# Mutating a minibinder against an MCBG-like protein

The target is the MCBG-like protein (microcin resistance protein) from Croceibacter.

Target sequence: MEHQFIADQELSQKDFTVEAFAVGDYESCTFKNCNFANVNLSQVKFIDCEFEACNLSSANIYETGFQDVAFFECKMLGLQFDKADTFGFSIIVKDCQLNHASFYKVNLNSSSFEGCNFQQADFSEASLKGITLTNCNFQLAVFDGTNLEHANFKGATNYTINPEKNRITKAKFNYPEVLGLLEAYQITVED

Starting binder sequence: MSEEDEEKRIKRLLDSVARIIEALPKVDDSEEKEFYKEILEILLQELKQFGVDTDAYDYWLNN

Backbone model:
Amino acid sequence: MEHQFIADQELSQKDFTVEAFAVGDYESCTFKNCNFANVNLSQVKFIDCEFEACNLSSANIYETGFQDVAFFECKMLGLQFDKADTFGFSIIVKDCQLNHASFYKVNLNSSSFEGCNFQQADFSEASLKGITLTNCNFQLAVFDGTNLEHANFKGATNYTINPEKNRITKAKFNYPEVLGLLEAYQITVED
Amino acid sequence: MSEEDEEKRIKRLLDSVARIIEALPKVDDSEEKEFYKEILEILLQELKQFGVDTDAYDYWLNN
């Protein structure tokens, strides 16, 4: 029963809330328009996999492996990446909904994000050193003890980042959103 | 997770719940309303994992 090994498969329009998802190693698989909402993915390993237009919201990812995994146009609400397997962790995420996801203490240095919604996501004590965060929405996202050195916020919106509690050396911020670095000082900025 | 970090997480989750509850009566669009309820359910599930009593919030899921 252990060490299920699934390679080079394309799974399309599957609803894993009503059919079983086999626990195992998935290598070079593509999931298109699949429903993983609230599905138990614990101990599953995804290696060189791609998710397109999938719903993974509230999936259980305890010790789930994400090694070179891509997500495109996915719904990923409330995912707790702080509980994922850290070995080889690398995700490329484009045009996804990551509202309320947790990246607490996660090393995201090998990952990248574009066009993602991170409303109320938790980046406390995470590392995003040198990564791309273009066109992402950070409304009410938490940055506390976060390493953002060399991170690129081009096109990003709604971030509140206290420079006294985060590492921001050589990060690239955008105007006028960079005023989000001053929120904690309760200042007035006039035209 | 340390006890201090857990307390901060719980506080942030409760703040998020309060924001959803404040927003829900103002939403006219049925798809947007269902999205807010989906978020609320996610937040309450995580609060339950921390042992927080969430029964008072069921009204907003069922409205």
């Amino acid at each position: 029963m252990e060490h299920q090994f699934i390679a080079d498969q394309e799974l399309s329009q599957k609803d894993f809330t009503v059919e079983a998802f086999a626990v195992g190693d998935y290598e070079s698989c593509t999931f298109k328009n699949c429903n993983f909402a609230n599905v138990n993915l614990s101990q599953v390993k995804f290696i060189d996999c791609e998710f397109e237009a999938c719903n993974l919201s509230s999936a259980n990812i305890y010790e789930t492996g994400f090694q070179d995994v891509a997500f495109f146009e996915c719904k990923m609400l409330g995912l707790q990446f702080d509980k994922a397997d850290t070995f080889g962790f690398s995700i490329i995420v484009k045009d996804c909904q990551l509202n309320h996801a947790s990246f607490y203490k996660v090393n995201l240095n090998s990952s990248s994000f574009e066009g993602c919604n991170f409303q109320q996501a938790d980046f406390s004590e995470a590392s995003l050193k040198g990564i791309t965060l273009t066109n992402c929405n950070f409304q009410l996202a938490v940055f506390d003890g976060t390493n953002l050195e060399h991170a690129n916020f081009k096109g990003a919106t709604n971030y509140t980042i206290n420079p006294e509690k985060n590492r921001i050396t050589k990060a690239k911020f955008n105007y006028p959103e960079v005023l989000g670095l001053l929120e904690a000082y309760q200042i007035t900025v006039e035209d | 997770m340390s006890e201090e970090d857990e307390e901060k997480r719980i506080k942030r989750l409760l703040d998020s719940v309060a924001r959803i509850i404040e927003a829900l009566p103002k939403v006219d669009d049925s798809e947007e309303k269902e999205f807010y309820k989906e978020i609320l359910e996610i937040l309450l599930q995580e609060l339950k994992q921390f042992g927080v009593d969430t029964d008072a919030y069921d009204y907003w899921l069922n409205n």

All structures and changes in binding described here are computational predictions, and none has been checked by experiment.

## Design 1: R12->F

R12, in the binder's first helix, forms a salt bridge with target D122 and rests against V142. Phenylalanine here is predicted to impair binding, so the starting design remains the parent. The ring lies against both target residues but cannot pair with the charge of D122. Binder S16 also loses its hydrogen bond to target Q120. These losses may outweigh the salt bridges gained by binder D5 and K8 with target K105 and E125.

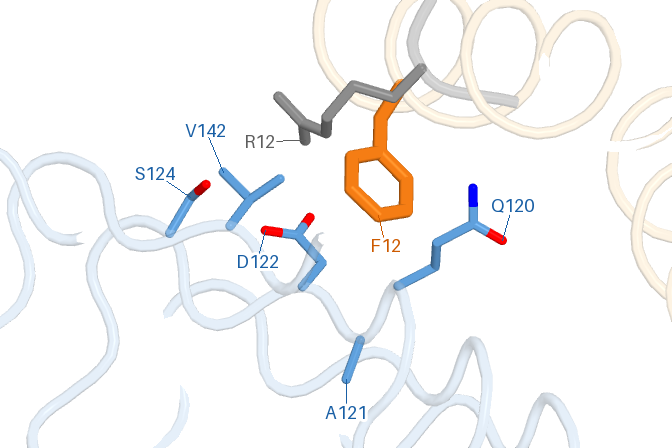
R12->F near target Q120, D122 and V142, with the old side chain in gray, the new one in orange and target residues in blue. These views use one predicted model apiece and draw its polar contacts as dashes; the description keeps to bonds found in a majority of the models.

## Design 2: F35->W + E38->T

In the binder's second helix, F35 and E38 both lean on target L77, and E38 forms a salt bridge with target K75. The pair is predicted to destabilize the complex severely and is discarded. No reliable binding mode emerges. Threonine gives up the negative charge and tryptophan needs more room, so either could be responsible.

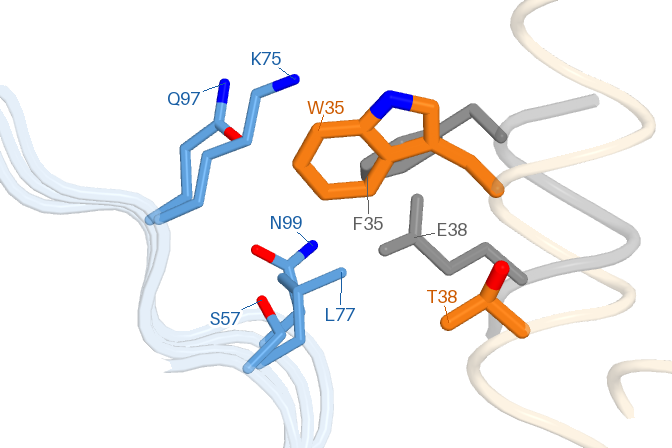
F35->W + E38->T near target K75, L77, Q97 and N99.

## Design 3: S16->M + F35->L

Binder S16, in helix 1, hydrogen-bonds to target Q120, while F35 covers target L77. This design scores below the parent and is dropped. M16 reaches target D122 and bonds to Q120 through its backbone, and L35 still meets L77. The binder shifts, however, and its I39 leaves L77 for target N99. Losing the serine hydroxyl or shrinking the hydrophobic side chain might explain the poorer fit.

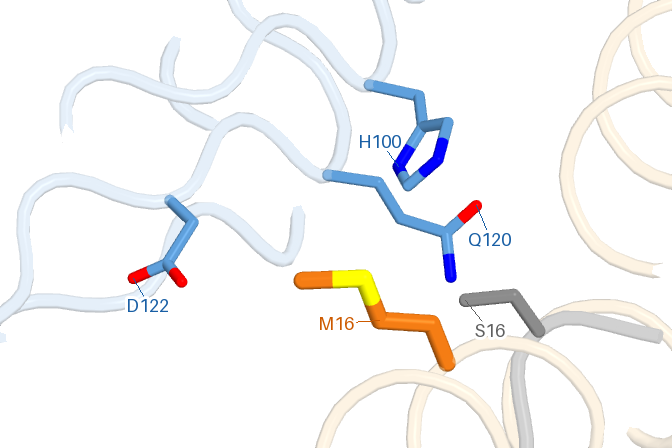
S16->M near target H100, Q120 and D122.

## Design 4: E46->Q

E46, in binder helix 2, only grazes target Q80. Its replacement by glutamine is predicted to be neutral, and the parent stays. The amide lies against Q80 and hydrogen-bonds to the backbone of target G78, while binder R9 switches its salt bridge from target D122 to D82. A negative charge at position 46 appears dispensable in this parent.

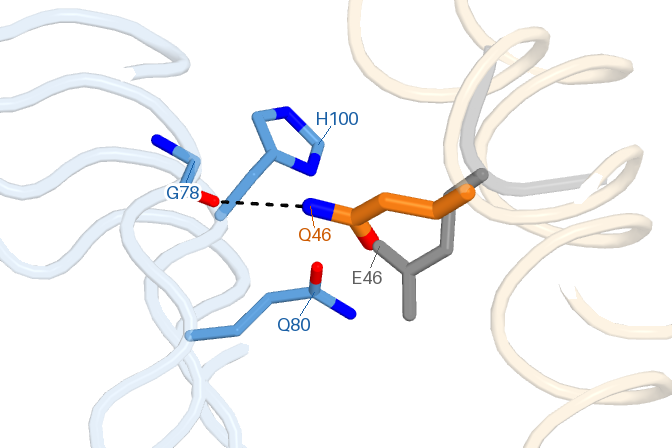
E46->Q near target G78, Q80 and H100.

## Design 5: D5->F + F35->Y

D5, early in binder helix 1, packs against and hydrogen-bonds to target Y104, but lies near the like-charged E125. Binder F35 sits on target L77. The double mutant is far inferior by the score and is set aside. Its placement on the target is too uncertain to read contacts from. Removing the aspartate's hydrogen bond and adding a hydroxyl near L77 are both possible causes.

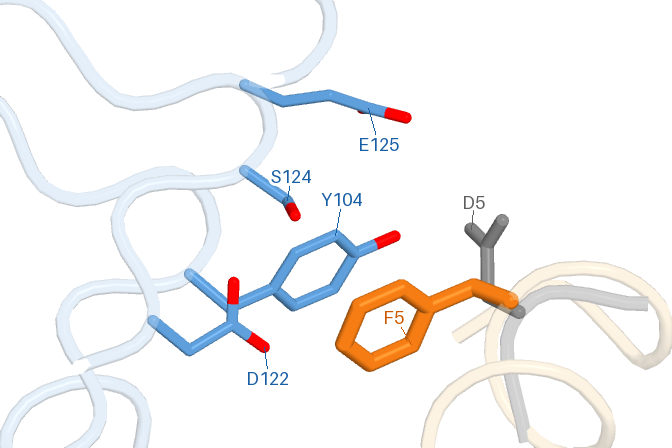
D5->F near target Y104, D122, S124 and E125.

## Design 6: R12->F + L43->I

Binder R12 contacts target D122 and V142, and L43, in helix 2, rests on target H100. Together the mutations are predicted to improve binding, and this design becomes the parent. I43 keeps the contact with H100, while F12 now spreads across target H100, A121, D122 and V142.

Design 1 differs only in having leucine at 43, so isoleucine makes the difference when F12 is present. Its branching close to the backbone may let the ring settle against H100. L43->I is not tested alone.

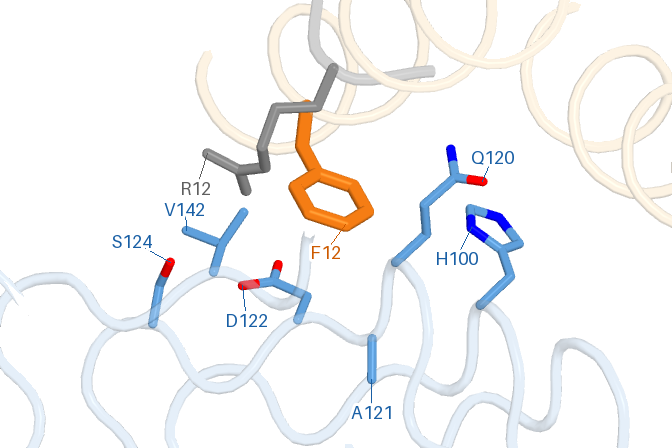
R12->F near target H100, A121, D122 and V142.

## Design 7: E38->R + I42->L

Binder E38 pairs with target K75 and, like I42 a turn further along helix 2, touches target L77. The changes are predicted to be strongly deleterious and are not kept. The model finds no dependable pose. Arginine beside K75 would turn attraction into repulsion, a plausible cause, although the altered shape at 42 may contribute.

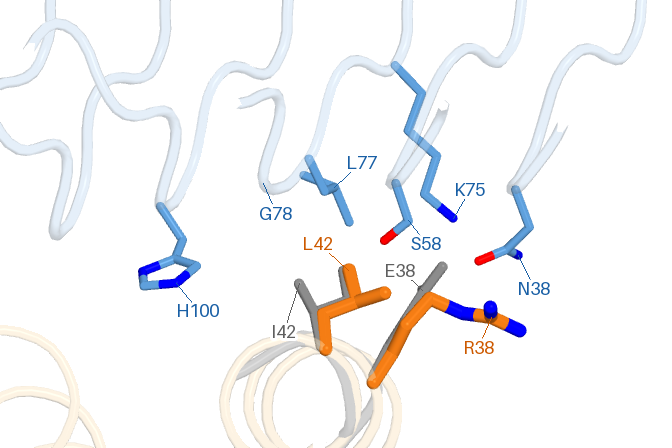
E38->R + I42->L laid onto the parent's pose, near target K75, L77, G78 and H100.

## Design 8: F12->I

The binder's F12 ring covers target H100, A121, D122 and V142. With isoleucine, the design scores far below the parent, which is retained. I12 reaches only V142, and binder Y36 loses a hydrogen bond to target Q119. In this parent, the smaller side chain seems unable to replace the ring's broad contact.

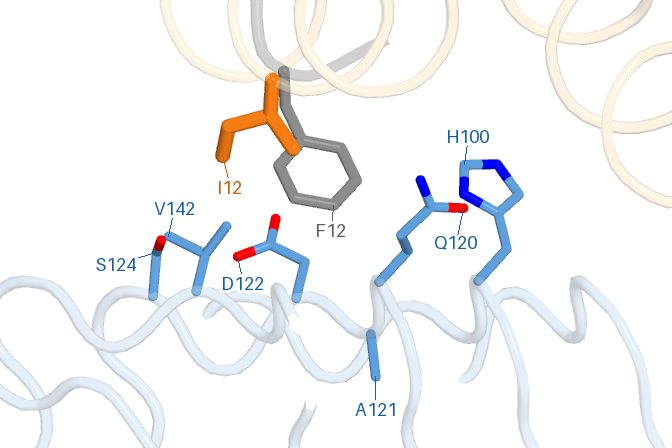
F12->I near target H100, A121, D122 and V142.

## Design 9: R19->Q

R19, further along binder helix 1, lies against target L140. Glutamine is predicted to stabilize the complex and is carried forward. It preserves the L140 contact and adds a hydrogen bond to target Q120. A neutral amide probably suits this spot between a hydrophobic and a polar residue, where arginine has no salt bridge to make use of its charge.

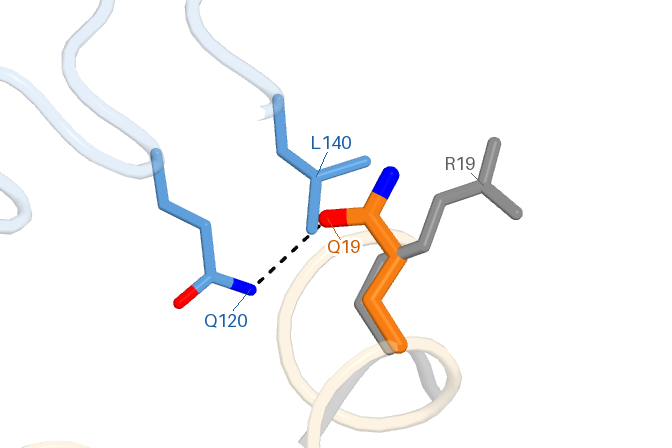
R19->Q near target Q120 and L140.

## Design 10: K8->H

In the parent, K8 of binder helix 1 forms a salt bridge with target E125. The histidine variant is superior by the score and becomes the new parent. H8 packs against target Y104 and hydrogen-bonds to D122. Elsewhere, binder E46 gains a hydrogen bond to target H100, and R9 loses its salt bridge to D122. A ring that can both pack and hydrogen-bond may be worth more here than a flexible lysine's charge.

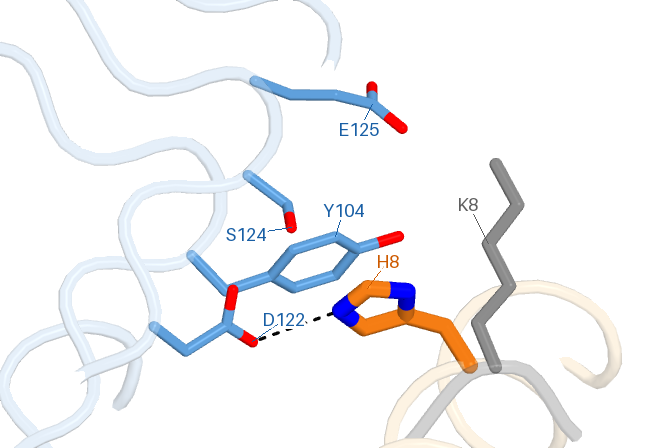
K8->H near target Y104, D122, S124 and E125.

## Design 11: D58->E

D58, in the binder's third helix, makes no lasting contact with the target. Lengthening it to glutamate is predicted to leave binding essentially unchanged, and the mutation is not adopted. E58 also stays clear of the target, which likely explains the result. The bond from binder E46 to target H100 disappears at no evident cost.

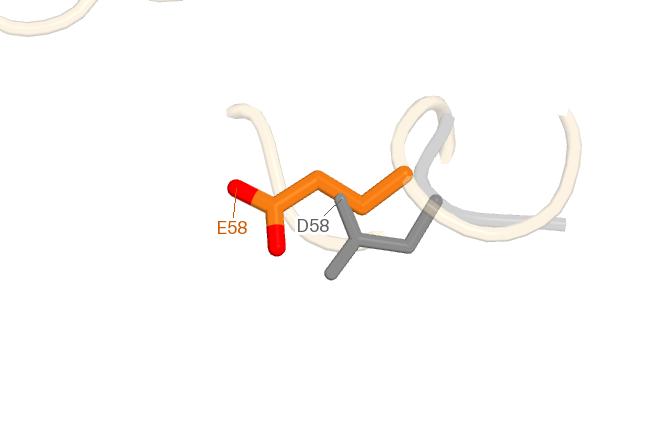
D58->E, with no target residue close enough to be drawn.

## Design 12: S16->H + Q19->Y

Both binder residues hydrogen-bond to target Q120, S16 through its backbone, and Q19 also touches target L140. The pair is predicted to impair binding greatly, so the parent stands. H16 rests on Q120 and Y19 on L140, but neither hydrogen-bonds to Q120, and binder I20 loses contact with it too. The rings may be too bulky to preserve these polar interactions, though their separate effects are unknown.

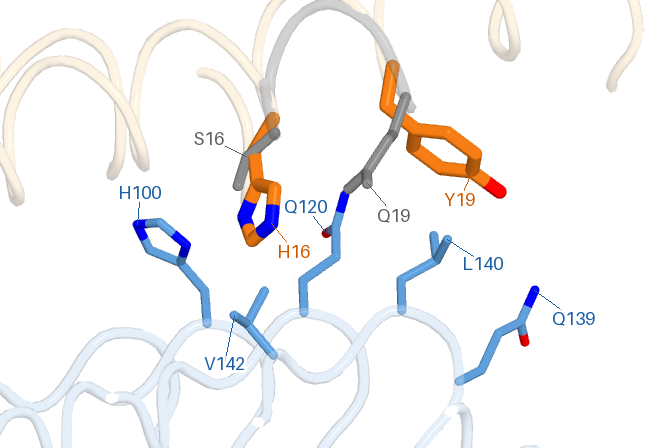
S16->H + Q19->Y near target H100, Q120, L140 and V142.

## Design 13: F12->I

This mutation returns in a parent that now carries H8 and Q19, with F12 still covering target H100, A121, D122 and V142. It scores about level with the parent, and F12 is kept. I12 touches D122 as well as V142 this time. The contrast with design 8 is not fully explained by the contacts, but the bonds made by H8 and Q19 may leave the helix less dependent on the ring.

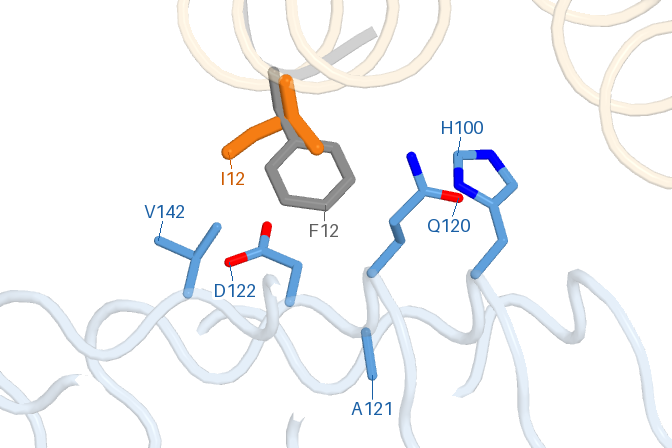
F12->I near target H100, Q120, A121, D122 and V142.

## Design 14: E46->N

Binder E46 now hydrogen-bonds to target Q80 and H100. Asparagine is predicted to be deleterious and is rejected. N46 holds only Q80, while binder R9 regains its salt bridge to target D122 and touches Y104. Since the longer glutamine is tolerated in an earlier parent, reach may matter more than charge. The missing H100 bond is an incomplete explanation, because design 11 loses it without penalty.

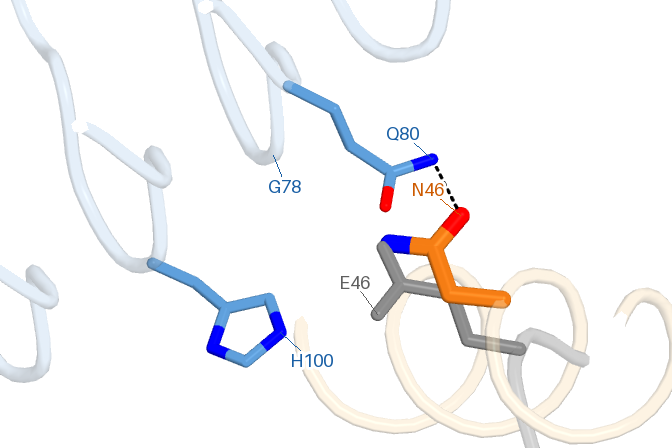
E46->N near target G78, Q80 and H100.

## Design 15: L13->N + S16->N

In binder helix 1, L13 scarcely reaches target H100, and S16 bonds to target Q120 through its backbone. The double mutant is predicted to be beneficial and replaces the parent. Both asparagines hydrogen-bond to H100. N16 also packs against H100 and Q120, keeps its backbone bond and adds one to the backbone of Q120. Binder R9 moves to target Q80 and D82.

Small amides can both donate and accept hydrogen bonds, which probably suits this polar patch. Neither mutation can be credited alone.

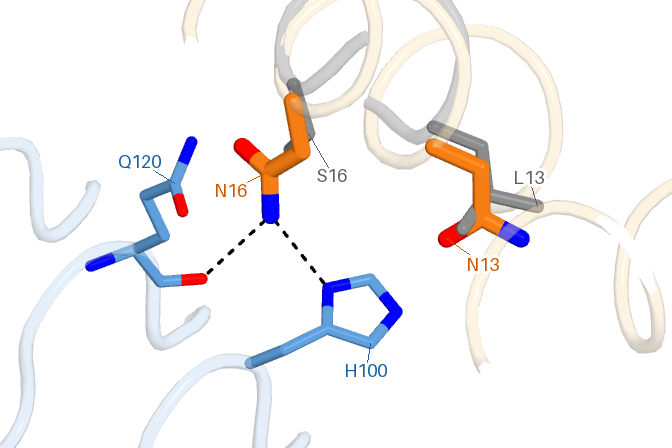
L13->N + S16->N near target H100 and Q120.

## The final design

Design 15 is the best overall, carrying K8->H + R12->F + L13->N + S16->N + R19->Q + L43->I. It scores far above the starting design, and its interface is modelled with confidence.

Final binder sequence: MSEEDEEHRIKFNLDNVAQIIEALPKVDDSEEKEFYKEILEIILQELKQFGVDTDAYDYWLNN

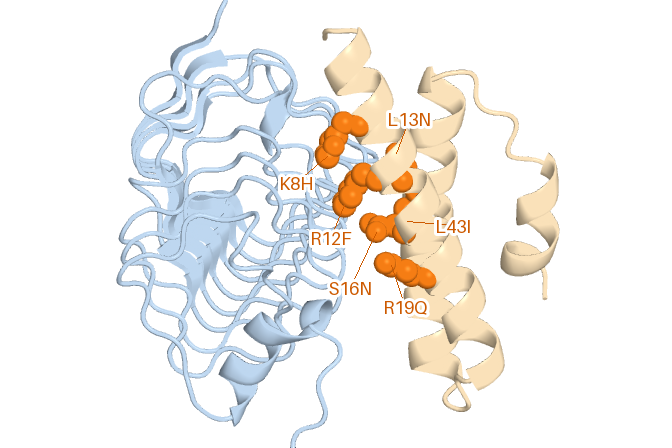
The final complex, with the target in pale blue, the binder in pale orange and the side chains that differ from the start as orange spheres.

## What this target wants

The predictions favor a binder whose first two helices meet the target's loops around H100. Along helix 1, they favor compact hydrogen-bonding side chains: asparagines at 13 and 16 together for target H100 and Q120, glutamine at 19 for Q120 and L140, and histidine at 8 for Y104 and D122. F12 covers the surface from H100 to V142, with I43 as its partner, although the need for the ring depends on the surrounding sequence. Binder D5 and R9 supply charges complementary to target K105 and D82.

Along helix 2, the favored design keeps hydrophobic F35 and I42 on target L77, acidic E38 opposite K75, and a long polar side chain at 46 toward Q80.

The predictions argue against shortening 46 to asparagine, placing rings at both 16 and 19, and introducing F12 while 43 is still leucine. Every design that alters 35, 38 or 42 also scores below its parent, but each carries a second mutation, so the caution applies to those combinations rather than to any single substitution.